# Substitutions in an antibody Fv against ribosomal protein bS16

The target was the bacterial small ribosomal subunit protein bS16.

Target sequence: MVVIRLARGGAKKRPFFNIVAADSRNRRDGRFIERVGYYNPVASGAEKGLVVNTERLAYWEQNGAQLSPTVARLVKQAAKAAA

Starting Fv, numbered sequentially along each chain: VH: EVQLVQSGAEVKKPGASVKVSCKASGYTFTNYLMHWVRQAPGQGLEWIGGIDPDSGKTIYRRKFQGRVTMTADTSTSTVYMELSSLRSEDTAVYYCARNYFFVPDYWGQGTLVTVSS VL: DVQVTQSPSSLSASVGDRVTITCRSSQSADDEDGLSLLSWYLHKPGKAPQLLIYEVSNRASGVPDRFSGSGSGTDFTLTISSLQPEDFATYYCMQESIGLYTFGQGTKVEIK

Computed backbone of the complex, before any changes:
Amino acid sequence: MVVIRLARGGAKKRPFFNIVAADSRNRRDGRFIERVGYYNPVASGAEKGLVVNTERLAYWEQNGAQLSPTVARLVKQAAKAAA
Amino acid sequence: EVQLVQSGAEVKKPGASVKVSCKASGYTFTNYLMHWVRQAPGQGLEWIGGIDPDSGKTIYRRKFQGRVTMTADTSTSTVYMELSSLRSEDTAVYYCARNYFFVPDYWGQGTLVTVSS
Amino acid sequence: DVQVTQSPSSLSASVGDRVTITCRSSQSADDEDGLSLLSWYLHKPGKAPQLLIYEVSNRASGVPDRFSGSGSGTDFTLTISSLQPEDFATYYCMQESIGLYTFGQGTKVEIK
Repeated sequence: MVVIRLARGGAKKRPFFNIVAADSRNRRDGRFIERVGYYNPVASGAEKGLVVNTERLAYWEQNGAQLSPTVARLVKQAAKAAA
Repeated sequence: EVQLVQSGAEVKKPGASVKVSCKASGYTFTNYLMHWVRQAPGQGLEWIGGIDPDSGKTIYRRKFQGRVTMTADTSTSTVYMELSSLRSEDTAVYYCARNYFFVPDYWGQGTLVTVSS
Repeated sequence: DVQVTQSPSSLSASVGDRVTITCRSSQSADDEDGLSLLSWYLHKPGKAPQLLIYEVSNRASGVPDRFSGSGSGTDFTLTISSLQPEDFATYYCMQESIGLYTFGQGTKVEIK
């Protein structure tokens, strides 16, 4: 099953999460199929805290991928927070 | 700037209802959940529930289920919390707070509700 | 329901002291994505609560470096490295779980 979930990236002292389509059996921070966005909880200034490729997300949802509860909450904010 | 301005203090008798308002400005109202949190005298902070102003969907702490109703008016960017069947232990300062991602980040000034006979 | 317990319930300290407050939850704050949704608030009488730390260790905007957070699972710590006069307040941890928010009972930090 394909899931859309967070995968930790970035430096140890600077948290950063990729939003990825992955096989649900894979390790959370391991291999994934496609990056569809990111969440930067410590973004500042001109940095965007949340970026979601809505076209790629829609593709995966239409093909039966399930969003983790956390990603679902982030996606709700993505199109609105991009302003 | 983000602002949450709440309605004024209320004095109510046991058994009555109270409706507290929270008017938001400085951001896109429908993009963010709104929470209600209270603090009774001598007590800590207690989360009551929240509302998604876009959909009107609510979630309430079980303790308040059946007594609390939260609503949103997108035309005035205002959320409301109504608490019914008031008891003396409902005396508290009530806060609205905007949820940004996973945390309440901006808070209203608080509304004192006093329930006394 | 999630229960969140802080320790100590109160403490007395002097300006310049290192202060440590702990927060223990009945359920892990780690979500399935590996985020720990645990935050810390400062609350002074007559004022709205103020967000200090979110997602365990991230300082909110404008929060001084003397505030730091750590922990995972069910156990979390807020540290104030050198207490200042404006830091005398009640501190709360808060855990988010599946759209439900639970505050700890609070830790009052008083001037000695």

All structures, and all judgments of whether a substitution raised, lowered or preserved binding, were computed rather than measured.

(1) Heavy-chain Leu33Asp replaced a CDR-H1 leucine that had no consistent contact with the target. The substitution improved predicted affinity, and the variant became the incumbent. The aspartate formed a salt bridge with target Lys76, which probably explained the gain. Elsewhere, heavy-chain Asp52 gained packing against that lysine and light-chain Asp33 a hydrogen bond to the backbone of target Leu6, while heavy-chain Asp54 lost its salt bridge with target Lys80.

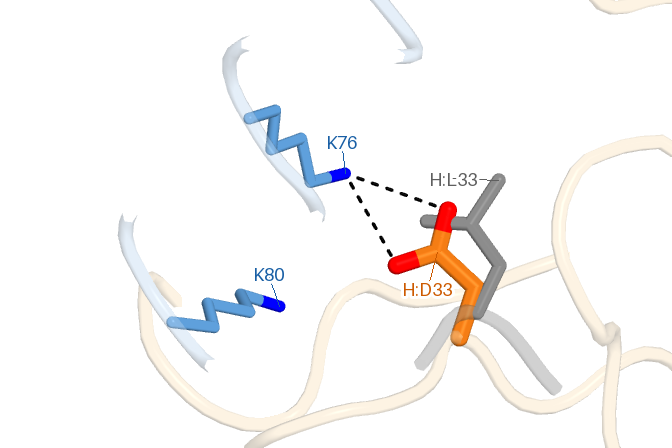
Heavy-chain Leu33Asp, with the old side chain in gray, the new one in orange, and target Lys76 and Lys80 in blue. These views use one predicted model apiece and draw its polar contacts as dashes; some don't hold up in repeat predictions, and the text doesn't count them.

(2) Light-chain Asn58Phe changed a CDR-L2 residue that rested against target Val42. Judged against the incumbent, the variant's predicted hold was far looser, and it was discarded. No reliable bound arrangement emerged; the ring may have been too bulky to fit beside this target loop.

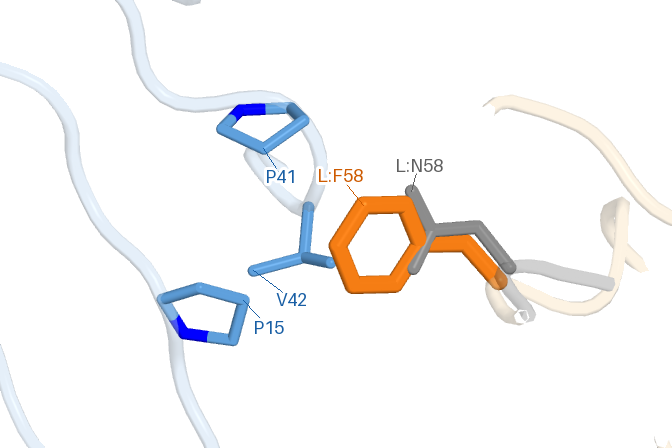
Light-chain Asn58Phe with target Pro15, Pro41 and Val42.

(3) Heavy-chain Asn31Asp altered a CDR-H1 residue that lay against target Lys80 and hydrogen-bonded through its backbone to target Gln77. With the substitution in place, the Fv was predicted to bind more loosely, so the incumbent stayed. The aspartate only grazed target Gln77, Lys80 and Ala81, and heavy-chain Asp52 lost its packing against target Lys76. An extra negative charge near a lysine apparently could not make up for the lost contacts.

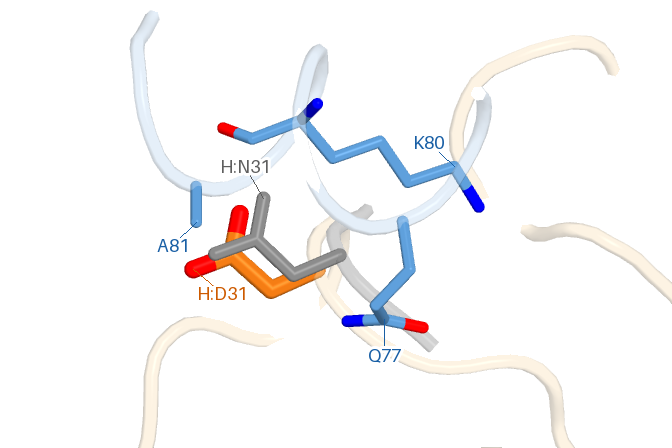
Heavy-chain Asn31Asp with target Gln77, Lys80 and Ala81.

(4) Light-chain Asp33Ile replaced a CDR-L1 aspartate that packed against target Leu6 and hydrogen-bonded to its backbone and to target Ser68. On evaluation, the variant was predicted to bind far more weakly than the incumbent and was dropped. Its placement was uncertain, plausibly because an isoleucine side chain can make neither hydrogen bond.

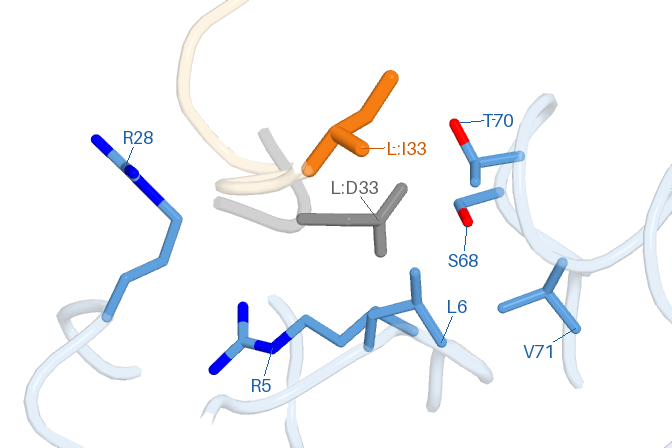
Light-chain Asp33Ile near target Arg5, Leu6, Arg28 and Ser68.

(5) Heavy-chain Asp52Asn changed a CDR-H2 residue that packed against target Lys76 and formed salt bridges with target Lys76 and Lys80. The variant was expected to associate far less readily than the incumbent and was not kept. No dependable complex was obtained. Because asparagine preserves size but not charge, the salt bridges were probably what mattered.

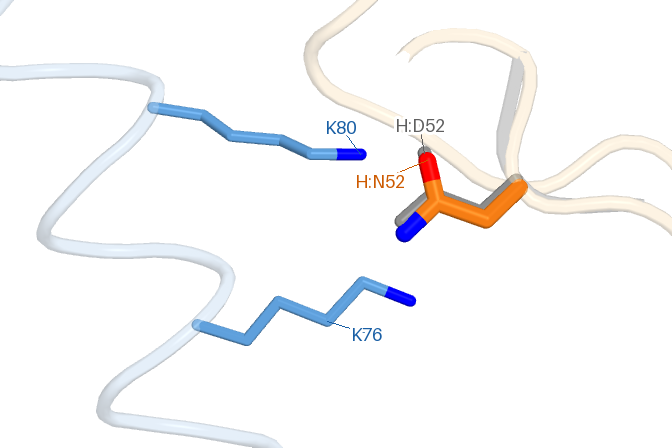
Heavy-chain Asp52Asn laid onto the earlier design's pose, with target Lys76 and Lys80.

(6) Heavy-chain Asp33Ser exchanged the CDR-H1 aspartate that paired with target Lys76. The substitution greatly weakened predicted affinity, and aspartate was retained. The binding mode was unresolved, but the result suggested that this position called for a negative charge, and that being small and polar was not enough.

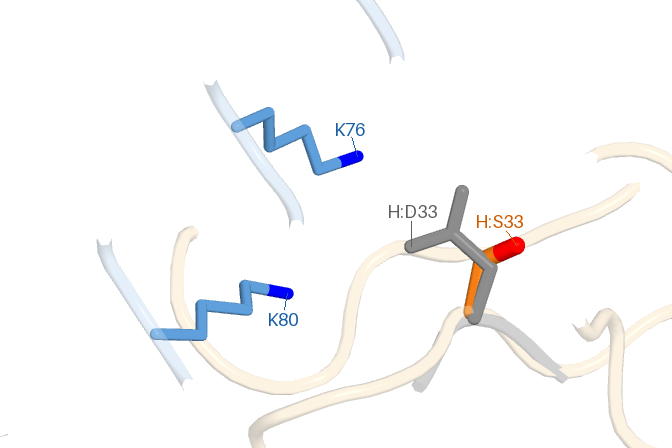
Heavy-chain Asp33Ser laid onto the earlier design's pose, with target Lys76 and Lys80.

(7) Heavy-chain Asp52Trp put an indole in place of the CDR-H2 carboxylate bridging target Lys76 and Lys80. Relative to the incumbent, the modelled hold was far looser, and the variant was rejected. It could not be positioned reliably. Bulk may have contributed, although loss of charge would account for both this result and that of asparagine.

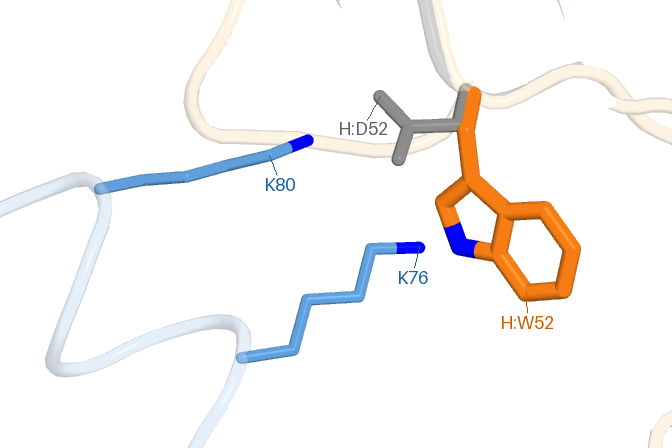
Heavy-chain Asp52Trp laid onto the earlier design's pose, with target Lys76 and Lys80.

(8) Light-chain Glu55Arg reversed the charge of a CDR-L2 residue that packed against and hydrogen-bonded to Tyr39, on a target strand. Once altered, the Fv was predicted to bind far more loosely, and the incumbent stood. No credible complex emerged, perhaps because arginine is longer and cannot accept a hydrogen bond from the tyrosine hydroxyl.

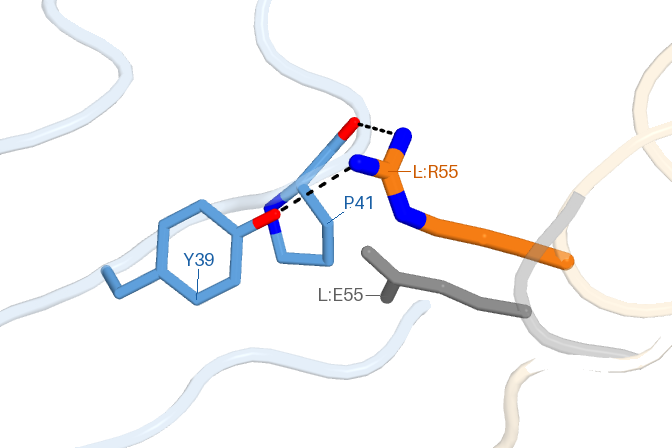
Light-chain Glu55Arg with target Tyr39 and Pro41.

(9) Light-chain Asp33Thr placed a hydroxyl side chain at the CDR-L1 position that hydrogen-bonded to target Ser68 and the target Leu6 backbone. This variant was computed to bind far more weakly than the incumbent and was set aside. Its contacts could not be assigned; neutral, branched threonine probably could not reproduce the carboxylate's bonds.

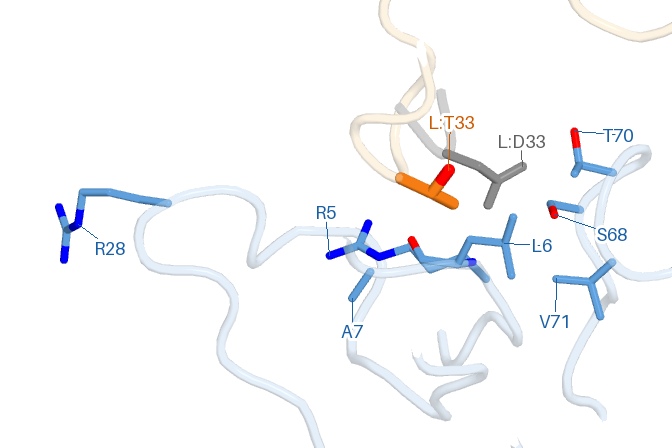
Light-chain Asp33Thr near target Arg5, Leu6, Arg28 and Ser68.

(10) Light-chain Glu55Met exchanged the CDR-L2 partner of target Tyr39 for an uncharged residue of similar length. The variant was predicted to associate far less readily than the incumbent and was discarded. Its bound geometry remained uncertain, but matching glutamate's reach without its carboxylate appeared insufficient.

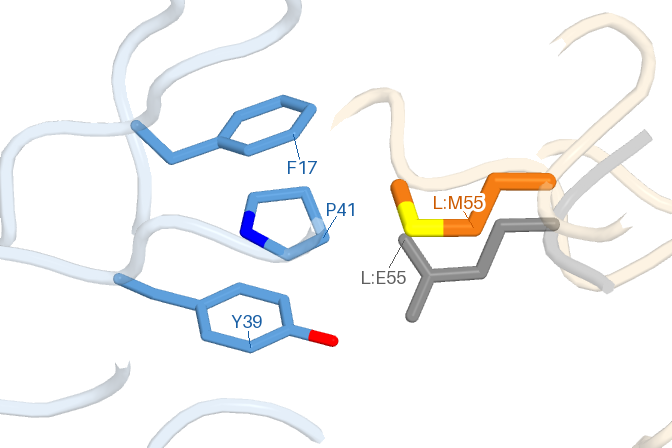
Light-chain Glu55Met with target Phe17, Tyr39 and Pro41.

(11) Light-chain Glu55Phe introduced an aromatic ring where glutamate met target Tyr39. Predicted affinity fell sharply, and glutamate was kept. Again there was no trustworthy pose. All three replacements removed the carboxylate, making loss of its hydrogen bond or charge the simplest shared explanation.

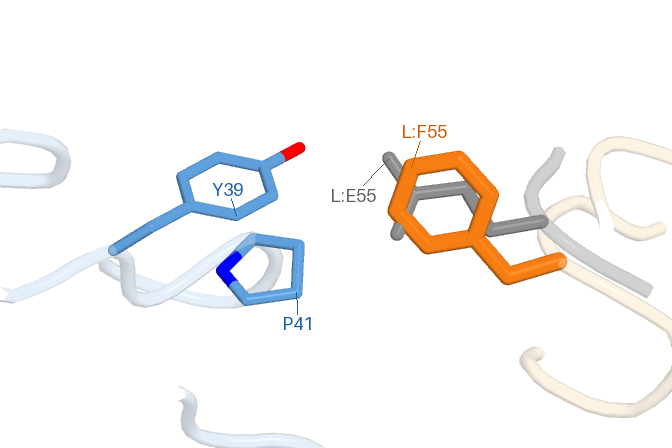
Light-chain Glu55Phe with target Tyr39 and Pro41.

(12) Heavy-chain Phe102Arg replaced a CDR-H3 ring nestled among target Tyr39, Thr70, Arg73 and Leu74. Compared with the incumbent, the variant had a far looser predicted hold and was dropped. No convincing complex was found. Arginine probably suited this largely nonpolar site between strand and helix poorly, and may also have been repelled by target Arg73.

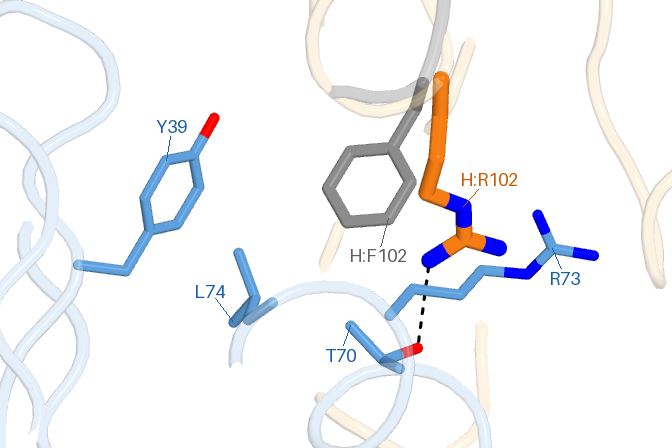
Heavy-chain Phe102Arg with target Tyr39, Thr70, Arg73 and Leu74.

(13) Light-chain Asp33Asn converted the CDR-L1 carboxylate contacting target Leu6 and Ser68 into an amide. With this change, the Fv was expected to bind far more loosely, and the incumbent remained. Its orientation on the target was unresolved. Since asparagine, threonine and isoleucine all fared badly, the site seemed to require the charge itself, possibly because target Arg5 and Arg28 lay nearby.

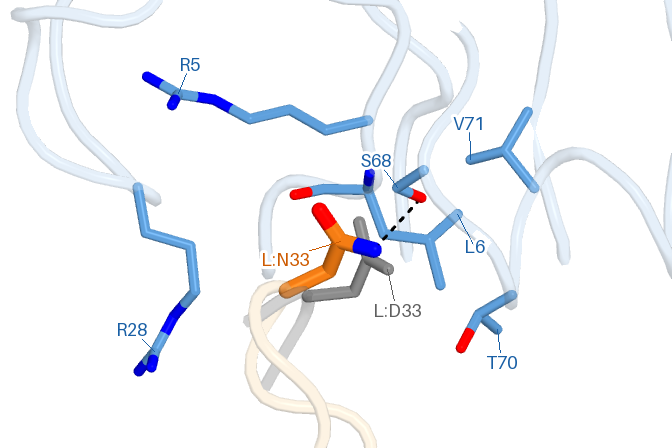
Light-chain Asp33Asn near target Arg5, Leu6, Arg28 and Ser68.

(14) Heavy-chain Phe101Leu replaced a CDR-H3 ring that contacted target Tyr39, Leu50, Leu74 and Gln77. The variant was predicted to bind far more strongly than the incumbent and took its place. Leucine kept all these contacts except Leu50, and its backbone hydrogen-bonded to target Arg73. Heavy-chain Tyr100 took over from heavy-chain Tyr32 against target Gln77, light-chain Tyr101 gained a hydrogen bond to target Arg73, and heavy-chain Asp54 lost its packing against target Lys80. The smaller hydrophobic residue may have let the loop settle better against the target helix.

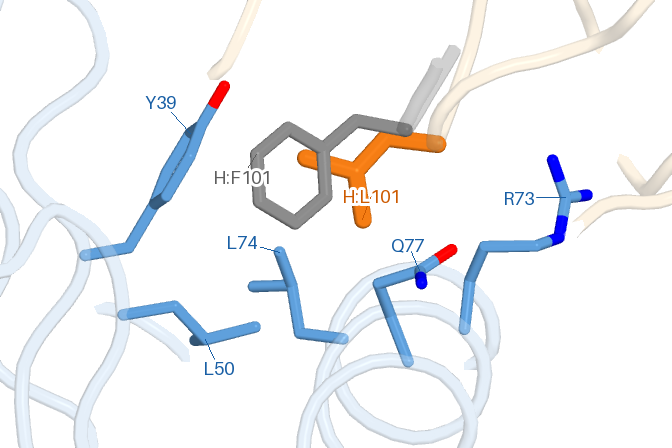
Heavy-chain Phe101Leu with target Tyr39, Leu50, Arg73, Leu74 and Gln77.

(15) Light-chain Leu35Val shortened a CDR-L1 side chain that touched target Leu6, Phe17 and Tyr39. The variant was modelled as associating far less readily than the incumbent and was rejected. It had no well-defined pose; valine may have been too short to fill this hydrophobic patch.

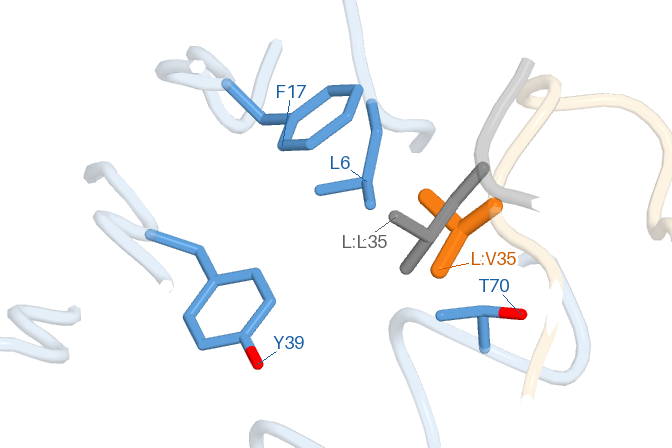
Light-chain Leu35Val with target Leu6, Phe17, Tyr39 and Thr70.

(16) Light-chain Gly99Glu added a side chain at a CDR-L3 position that only brushed target Arg73. The substitution left predicted affinity about the same and was not carried forward. Glutamate lay against the arginine without forming a salt bridge, a contact that apparently offered little net benefit.

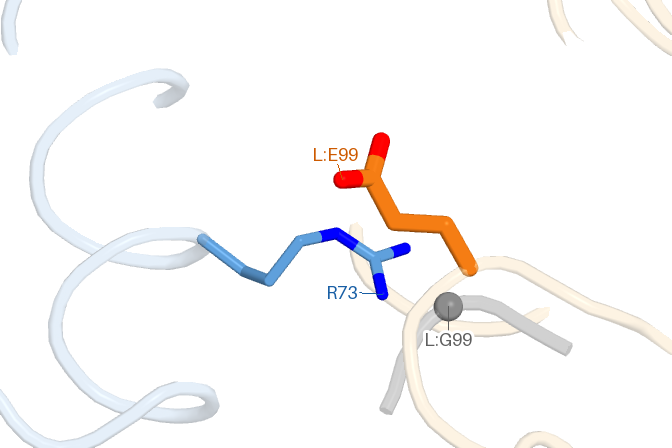
Light-chain Gly99Glu with target Arg73.

(17) Light-chain Glu96Asp shortened a CDR-L3 residue that formed a salt bridge with target Arg73. Judged against the incumbent, the predicted hold was firmer, and this variant succeeded it. Aspartate made the same salt bridge, so the contacts did not explain the gain. A shorter side chain might have given up less flexibility on binding.

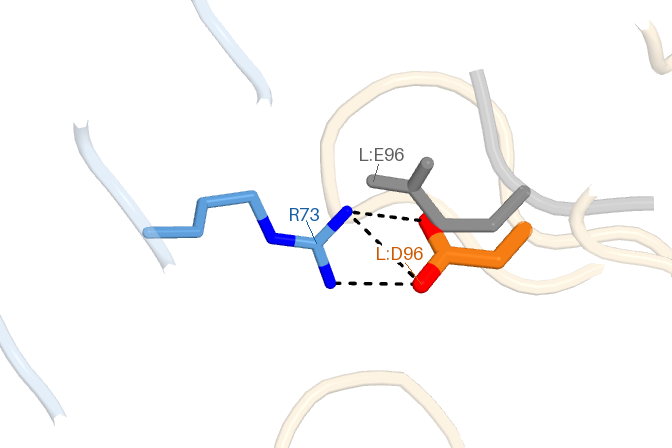
Light-chain Glu96Asp with target Arg73.

(18) Light-chain Leu35Val was made in the new incumbent, where the leucine packed only against target Phe17. With valine in place, the Fv was predicted to bind more loosely, and leucine was retained. Valine still touched Phe17, so the contacts left the decline unexplained. The penalty was smaller than in variant 15, though both results were consistent with poorer filling of the patch.

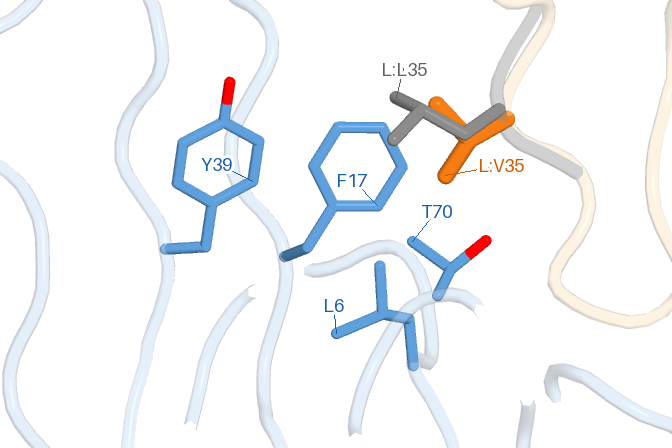
Light-chain Leu35Val beside target Leu6, Phe17, Tyr39 and Thr70.

The best design overall was variant 17, carrying heavy-chain Leu33Asp + heavy-chain Phe101Leu + light-chain Glu96Asp. It was predicted to bind far better than the starting Fv, and its interface was modelled with confidence.

Final sequence: VH: EVQLVQSGAEVKKPGASVKVSCKASGYTFTNYDMHWVRQAPGQGLEWIGGIDPDSGKTIYRRKFQGRVTMTADTSTSTVYMELSSLRSEDTAVYYCARNYLFVPDYWGQGTLVTVSS VL: DVQVTQSPSSLSASVGDRVTITCRSSQSADDEDGLSLLSWYLHKPGKAPQLLIYEVSNRASGVPDRFSGSGSGTDFTLTISSLQPEDFATYYCMQDSIGLYTFGQGTKVEIK

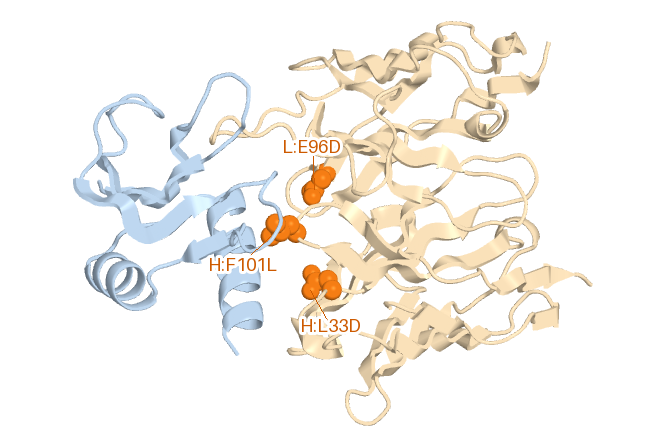
The final complex, with the target in pale blue, the Fv in pale orange and the side chains that differ from the start as orange spheres.

Overall, the predictions favored carboxylates at specific positions facing the target's basic helix: heavy-chain Asp33 and Asp52 against target Lys76 and Lys80, and light-chain Asp96, in preference to glutamate, against target Arg73. They also favored carboxylates as hydrogen-bond partners, with light-chain Asp33 at target Leu6 and Ser68, and light-chain Glu55 at target Tyr39. The nonpolar surface around target Tyr39 and Leu74 was best served by heavy-chain Leu101 and Phe102, and target Phe17 by light-chain Leu35.

The predictions disfavored neutralizing the acids at heavy-chain positions 33 and 52 or light-chain positions 33 and 55. They also argued against arginine at heavy-chain 102, valine at light-chain 35, and phenylalanine at heavy-chain 101 or light-chain 58. Added negative charge was favored only where it formed a salt bridge: it made little difference at light-chain 99 and lowered predicted affinity at heavy-chain 31.